The binder covers a patch of strands, loops and a little helix on a zinc finger protein from Methanococcaceae, a surface where positively charged side chains mingle with aromatic and aliphatic ones.

Target sequence: MEPWTLRKKSRCYNCGQLVDHTIEIYPNQVFVRCSNCRITRSYVIKTVYIDRGDVIEEEKNRRHLYDNWLLEKEAECSNCKKHTFHDILITVAGVYIRCRSCRFTRYYRFYLIYREG

The starting design is a helical minibinder of 92 residues: DVREEIREIIEKLREVAKNKEPSKKFLKELRKLLKEVKRDIERKNPKGESERADRLVAYLNEALHYAAHIRDDEDYFKLIDKTIDLFEEVLQ

Predicted starting complex, target first:
């Protein structure tokens, strides 16, 4: 299955360079890779919420040492089947993806860090 | 034992935040304790088995990396404040 692909220029918390990161979102996993040092954070699906669309705002308001990323992606929602925008919050500890149409929200927990070989 | 050490350091962290006086010696002590807390959580919680533990380890890694890259007093006190929140969460 083809992932949702996004890019975000941000300071890499491993190498410290302000560079692009590649973000790949699969149904069960998310990968965030620094384009400079190739360090990769992986996240695995943990929870699916219905009617919990405020979880992104709660986590966004949590104090973070490094910037979190709030992104968007237009894609088909697996719950309501509409082609619609999704809000995507990426933090070091987790990823949240919310359909703007039905507010179906997926949570991916941090799994591990590795360097791509 | 680690829990009592965490309670004691939270009190010190609150005082440091109030006094606004950075200390390289205290930063070294804090980095050491952050590593100890991370290792204790990792030892007690195999990766992937506890979402809470995995999240805390991720935040501890963030704090350790941030501590190694402090550039000024603003960074120092941001770390102090975040570490208070983090250690309070560990105790829950």
């Amino acid at each position: 299955m083809e992932p949702w692909t996004l890019r975000k220029k941000s300071r890499c918390y491993n190498c410290g360079q302000l560079v692009d990161h590649t973000i790949e979102i699969y149904p069960n996993q998310v990968f965030v890779r620094c384009s400079n040092c190739r360090i990769t954070r992986s996240y695995v699906i943990k929870t699916v919420y219905i009617d919990r669309g405020d979880v992104i705002e709660e986590e966004k308001n949590r104090r973070h040492l490094y910037d979190n990323w709030l992104l968007e992606k237009e894609a088909e929602c697996s719950n309501c089947k509409k082609h619609t925008f999704h809000d995507i919050l990426i933090t070091v500890a987790g990823v949240y993806i919310r359909c703007r149409s039905c507010r179906f929200t997926r949570y991916y927990r941090f799994y591990l860090i590795y360097r791509e070989g | 034992d680690v829990r009592e050490e965490i309670r004691e350091i939270i009190e010190k962290l609150r005082e440091v935040a109030k006094n606004k006086e950075p200390s390289k010696k205290f930063l070294k002590e804090l980095r050491k304790l952050l590593k100890e807390v991370k290792r204790d959580i990792e030892r007690k919680n195999p990766k992937g088995e506890s979402e809470r533990a995995d999240r805390l380890v991720a935040y501890l890694n963030e704090a350790l990396h941030y501590a190694a890259h402090i550039r000024d007093d603003e960074d120092y006190f941001k770390l102090i404040d975040k570490t208070i929140d983090l250690f309070e969460e560990v105790l829950q």

Nothing here is measured in a lab: the structures are computed, and so is the effect of every mutation. All mutations are made in the binder, on the best version so far, called the working design.

## Trial 1: Position 85

Problem: What does D to L at position 85, in helix 4, do?

Solution: Predicted binding is weaker. D85 forms a salt bridge with target R63, which uncharged leucine cannot do. That is a likely cause, though the variant cannot be placed reliably on the target.

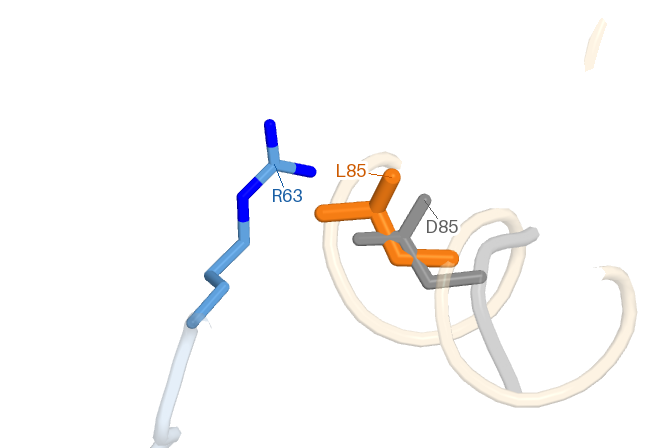
D to L at position 85 overlaid on the earlier pose, with the old side chain gray, the new one orange and target R63 blue. Throughout, dashed lines are the polar contacts of just the one model drawn; the discussion ignores those that don't recur across predictions.

## Trial 2: Positions 54, 58 and 89

Problem: Helix 3 takes D to N at position 54 and A to I at position 58, and helix 4 takes E to Y at position 89. What follows?

Solution: A predicted loss. Beforehand, D54 and E89 pair with target R109 and R62, while A58 rests against target A93 and F110. Lost charge or added bulk could be responsible, but the new pose is uncertain.

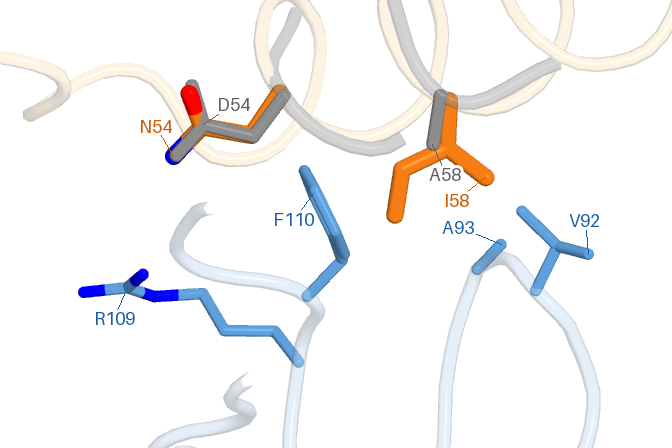
A to I at position 58 and D to N at position 54, overlaid on the earlier pose beside target A93, R109 and F110.

## Trial 3: Positions 58, 63 and 89

Problem: What about A to L at position 58, A to S at position 63 and E to A at position 89?

Solution: Computed binding goes down, with no dependable pose. Leucine may crowd target A93 and F110, and alanine cannot keep the salt bridge to target R62. A63, in helix 3, only grazes target L65 to begin with. No mutation can be singled out.

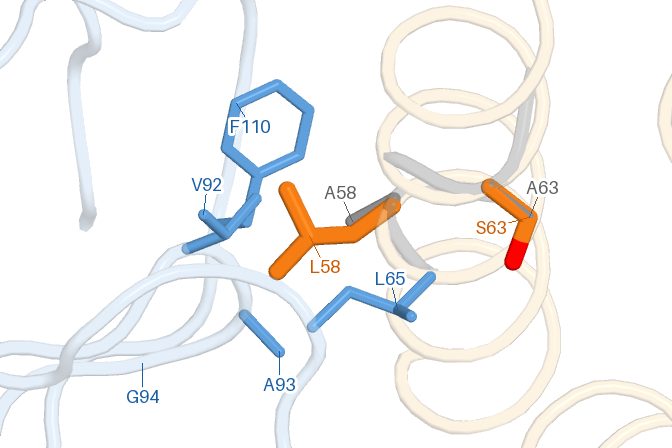
A to L at position 58 and A to S at position 63, overlaid on the earlier pose beside target L65, A93 and F110.

## Trial 4: Positions 69, 81 and 82

Problem: A loop takes H to R at position 69, while helix 4 takes D to N at position 81 and K to Y at position 82. Which way does the prediction move?

Solution: Computed binding goes up, and this becomes the working design. Y82 gives up lysine's hydrogen bond to the backbone of target R63, but lies against target H64 as well as R63 and L65. N81 still touches target R63 without its former hydrogen bond, and R69 just reaches target Y66. The broad ring may suit this target loop, though its effect is not isolated.

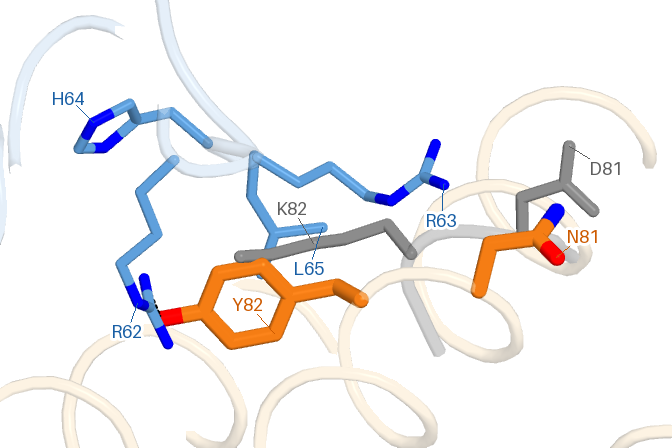
K to Y at position 82 and D to N at position 81, with target R62 through L65.

## Trial 5: Position 81

Problem: What happens with N to D at position 81, restoring the original residue?

Solution: A predicted gain, so D81 is carried forward with R69 and Y82. Both side chains lean on target R63, whose positive charge probably favors aspartate. Binder E51 also regains contact with target Y107. An improving group of mutations can evidently hide an unhelpful member.

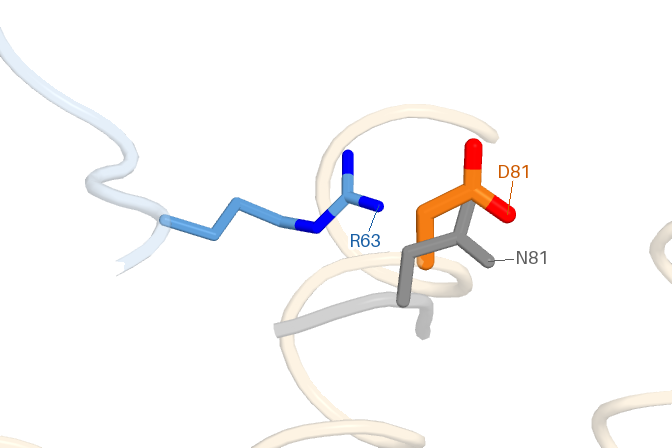
N to D at position 81, with target R63.

## Trial 6: Positions 62, 78 and 89

Problem: How does the design fare with E to F at position 62, K to V at position 78 and E to Q at position 89, across helices 3 and 4?

Solution: It is a much poorer predicted binder, and its placement is unresolved. In the working design, E62 hydrogen-bonds to the backbone of target L65 and Y66, K78 to that of target L65, and E89 pairs with target R62. Phenylalanine and valine side chains cannot make such bonds, which may explain the loss.

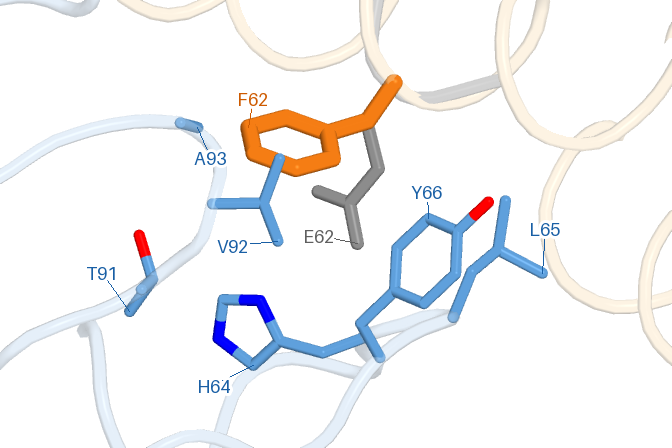
E to F at position 62, overlaid on the earlier pose beside target L65, Y66 and V92.

## Trial 7: Positions 10, 61 and 68

Problem: What comes of I to L at position 10 in helix 1, N to E at position 61 in helix 3 and A to P at position 68 in a loop?

Solution: Predicted binding is stronger, and all three join the working design. N61 has no steady partner, whereas E61 forms a salt bridge with target R109. Binder D54 gains a backbone hydrogen bond with that arginine, V57 settles against it, and binder L79 meets target L65. The new charge pair is the most visible explanation, but L10 and P68, without steady target contacts, could help indirectly.

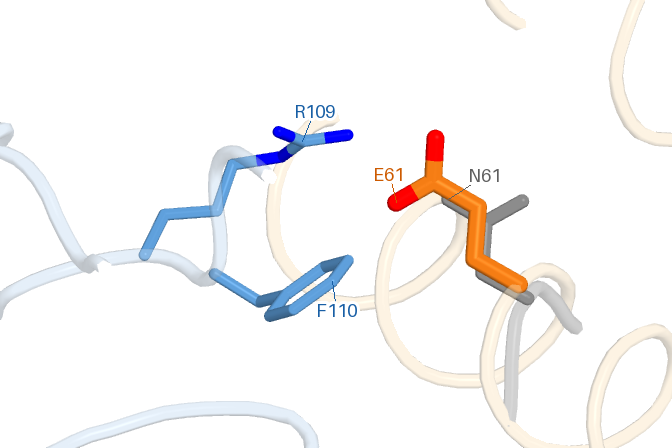
N to E at position 61, with target R109 and F110.

## Trial 8: Position 55

Problem: What is the effect of R to V at position 55, in helix 3?

Solution: A large predicted loss. The long arginine lies against target Y107, which valine scarcely reaches. Binder E51 also leaves that tyrosine, and the newly gained contacts of D54 and V57 with target R109 disappear. R55 may help seat this whole end of the helix.

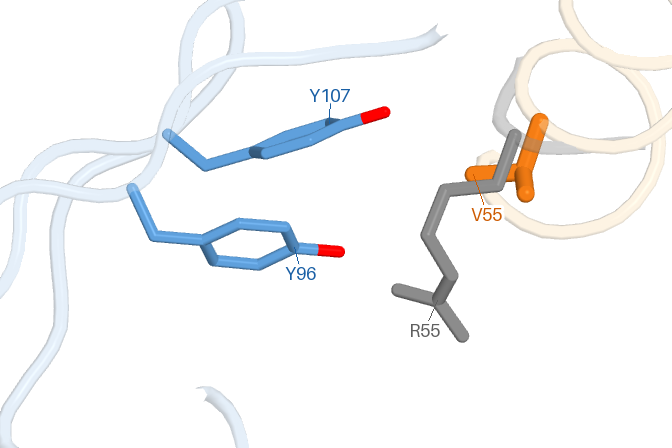
R to V at position 55, with target Y96 and Y107.

## Trial 9: Positions 54, 55 and 89

Problem: Suppose R to V at position 55 comes with D to Y at position 54 and E to Y at position 89. What then?

Solution: Predicted binding is far weaker. Y54 touches target K46 but lacks aspartate's salt bridge to it and its contacts with target R109. V55 leaves target Y107, and Y89 merely brushes target R62. Given trial 8, valine alone could account for the loss.

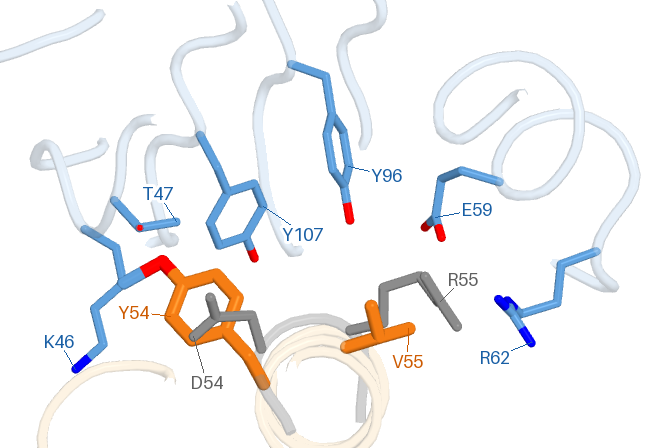
D to Y at position 54 and R to V at position 55 near target K46, R62 and Y107, with the old binder overlaid on the new pose.

## Trial 10: Positions 36, 81 and 82

Problem: What results from E to D at position 36 in helix 2, D to E at position 81 and Y to A at position 82?

Solution: Computed binding goes down sharply, leaving no trustworthy pose. E36 has no steady target contact, so suspicion falls on helix 4. Alanine is too small to cover target R63, H64 and L65 as tyrosine does, and a longer acid at position 81 may fit target R63 less well.

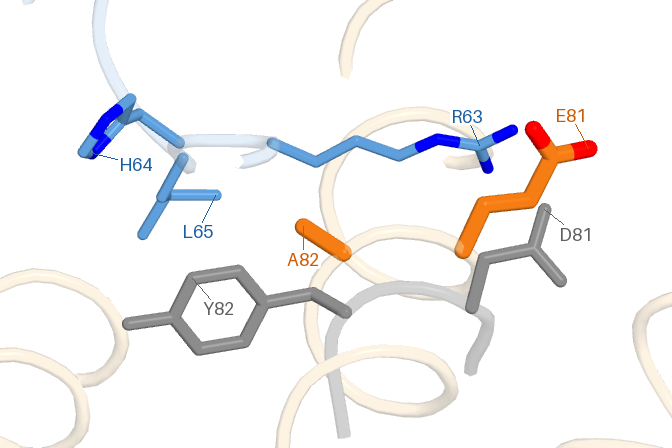
Y to A at position 82 and D to E at position 81, with target R63, H64 and L65.

## Trial 11: Position 89

Problem: What does E to Y at position 89 do alone?

Solution: Predicted binding is essentially unchanged, and the working design keeps E89. The salt bridge to target R62 vanishes, as does binder L79's contact with target L65. Both appear dispensable, which points to the other mutations in trials 2 and 9.

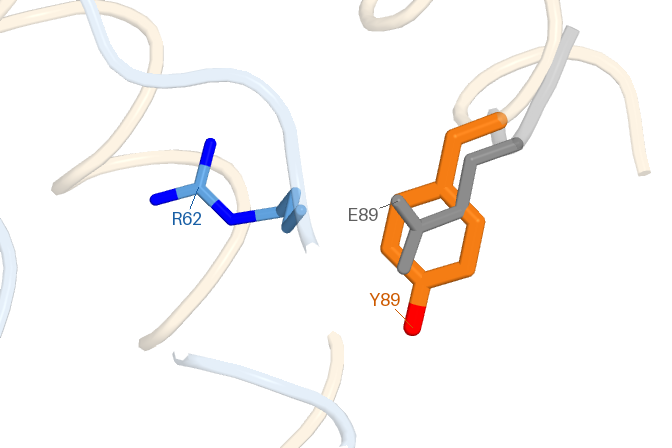
E to Y at position 89, with target R62.

## Trial 12: Position 57

Problem: How does V to I at position 57, in helix 3, compare?

Solution: Computed binding stays about level, and V57 remains. Isoleucine touches target R109 more lightly than valine, while binder E51 gains a salt bridge with target R52. These shifts may cancel, or both may be minor.

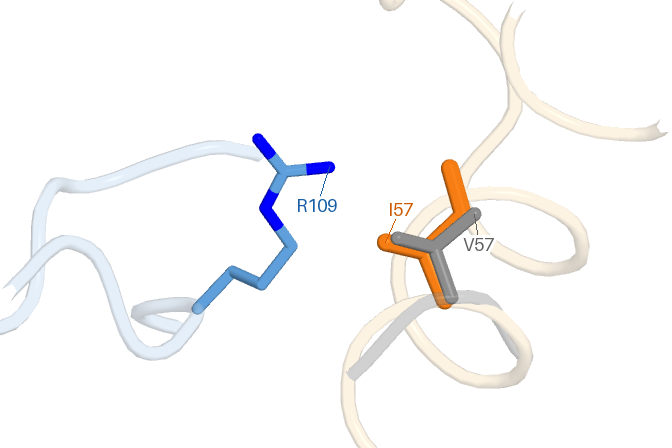
V to I at position 57, with target R109.

## Trial 13: Positions 51, 55 and 69

Problem: Where do E to I at position 51, R to H at position 55 and R to K at position 69 lead?

Solution: To a large predicted loss. In helix 3, I51 loses glutamate's contacts with target T47 and Y107, although H55 still meets that tyrosine. K69 reaches target Y13, and binder H65 gains contacts with target Y66 and I113. Additions at one end of the helix apparently cannot offset changes at the other.

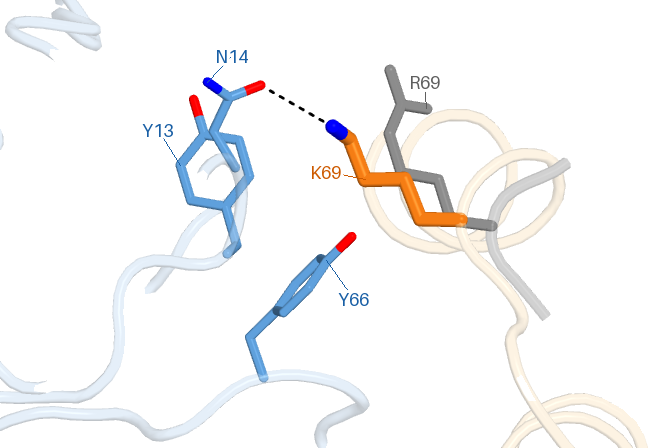
R to K at position 69, with target Y13, N14 and Y66.

## Trial 14: Position 66

Problem: What should we expect from Y to Q at position 66, in the binder's helix 3?

Solution: The variant is a far poorer predicted binder. Glutamine keeps the contacts with target L65 and Y66 and even adds a hydrogen bond to the latter, so local contacts do not explain this. Farther off, binder D54 and V57 lose interactions with target R109, and binder Y59 stops resting against target E59. Perhaps the ring helps set the helix's position.

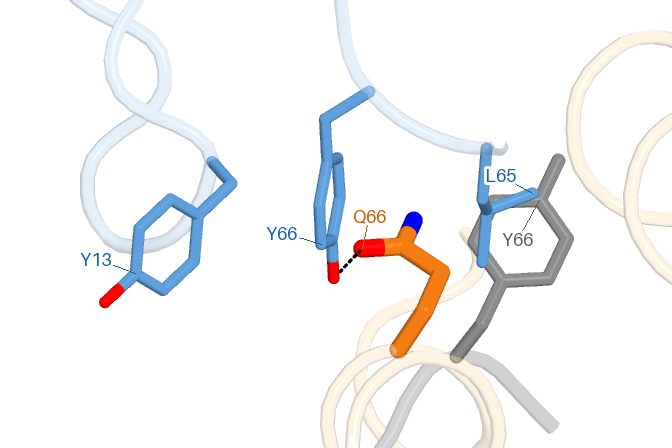
Y to Q at position 66, with target Y13, L65 and Y66.

## Trial 15: Positions 62, 65 and 82

Problem: How do E to D at position 62, H to F at position 65 and Y to W at position 82 play out?

Solution: Predicted binding is much weaker. The shorter D62 touches target V92 but loses the hydrogen bonds to the target backbone. F65 contacts target Y13, Y66 and I113 but lacks histidine's hydrogen bond to target Y66, and W82 misses target H64. Contacts with target Y107 also go. Exact reach and hydrogen bonding may matter more than chemical resemblance.

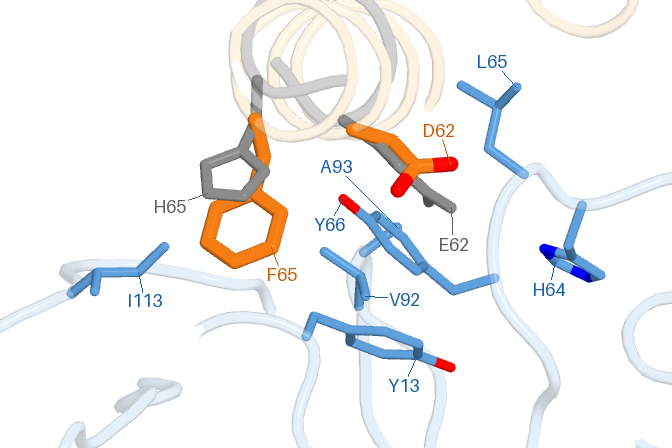
E to D at position 62 and H to F at position 65, with target Y13, L65, Y66, V92 and I113.

## Trial 16: Positions 59, 63 and 79

Problem: What happens with Y to N at position 59, A to I at position 63 and L to I at position 79, in helices 3 and 4?

Solution: Computed binding goes down steeply, and the pose is unclear. Binder Y59 hydrogen-bonds to target E59 and lies against target R62 and A93, a span asparagine is unlikely to cover. The branched isoleucines might also disturb the fit near target L65.

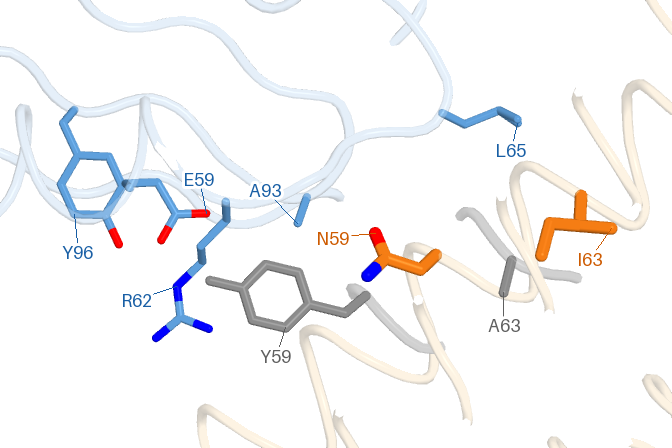
Y to N at position 59 and A to I at position 63, overlaid on the earlier pose beside target E59, R62, L65 and A93.

## Trial 17: Positions 55, 57 and 85

Problem: What of R to W at position 55, V to Y at position 57 and D to E at position 85?

Solution: The predicted loss is large. W55 meets target R62 instead of Y107, which binder E51 also leaves, and Y57 only skims target R109. E85 keeps the salt bridge with target R63, so the bulky rings are the likelier cause.

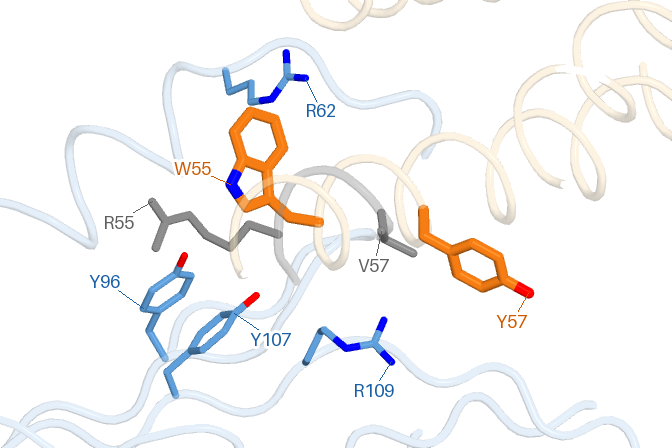
R to W at position 55 and V to Y at position 57, with target R62, Y96, Y107 and R109.

## What this target wants

The best design comes from trial 7 and is a far better predicted binder than the start, differing by L10, E61, P68, R69 and Y82.

Its sequence: DVREEIREILEKLREVAKNKEPSKKFLKELRKLLKEVKRDIERKNPKGESERADRLVAYLEEALHYAPRIRDDEDYFKLIDYTIDLFEEVLQ

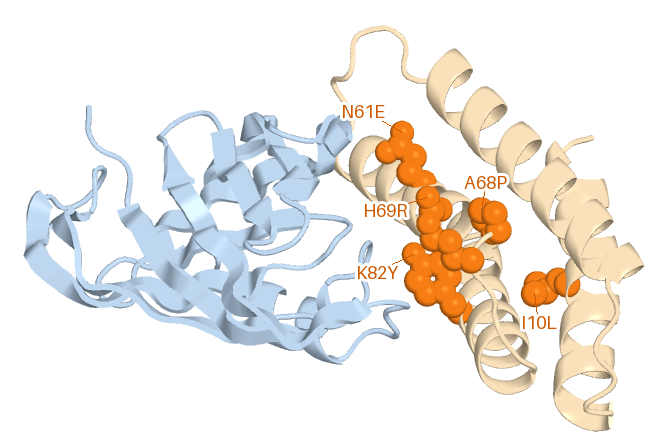
The final complex, with the target pale blue, the binder pale orange and side chains that differ from the start as orange spheres.

The predictions favor acidic side chains on helices 3 and 4 facing the target's positive charges: D54 and E61 around target K46 and R109, and D81 and D85 at target R63. They also favor tyrosines at binder positions 59, 66 and 82 along the target loop from R62 to Y66, with binder E62, H65 and K78 supplying hydrogen bonds to it. Target Y107 appears best served by binder E51 and the long R55.

Single mutations support the choices at positions 55, 66, 81 and 85, while the rest are inferred from combinations. Position 89 tolerates tyrosine, and position 57 isoleucine. The predictions argue against shortening R55, exchanging binder Y66 for glutamine or neutralizing the acids at target R63 and, less certainly, against enlarging A58 or replacing E62.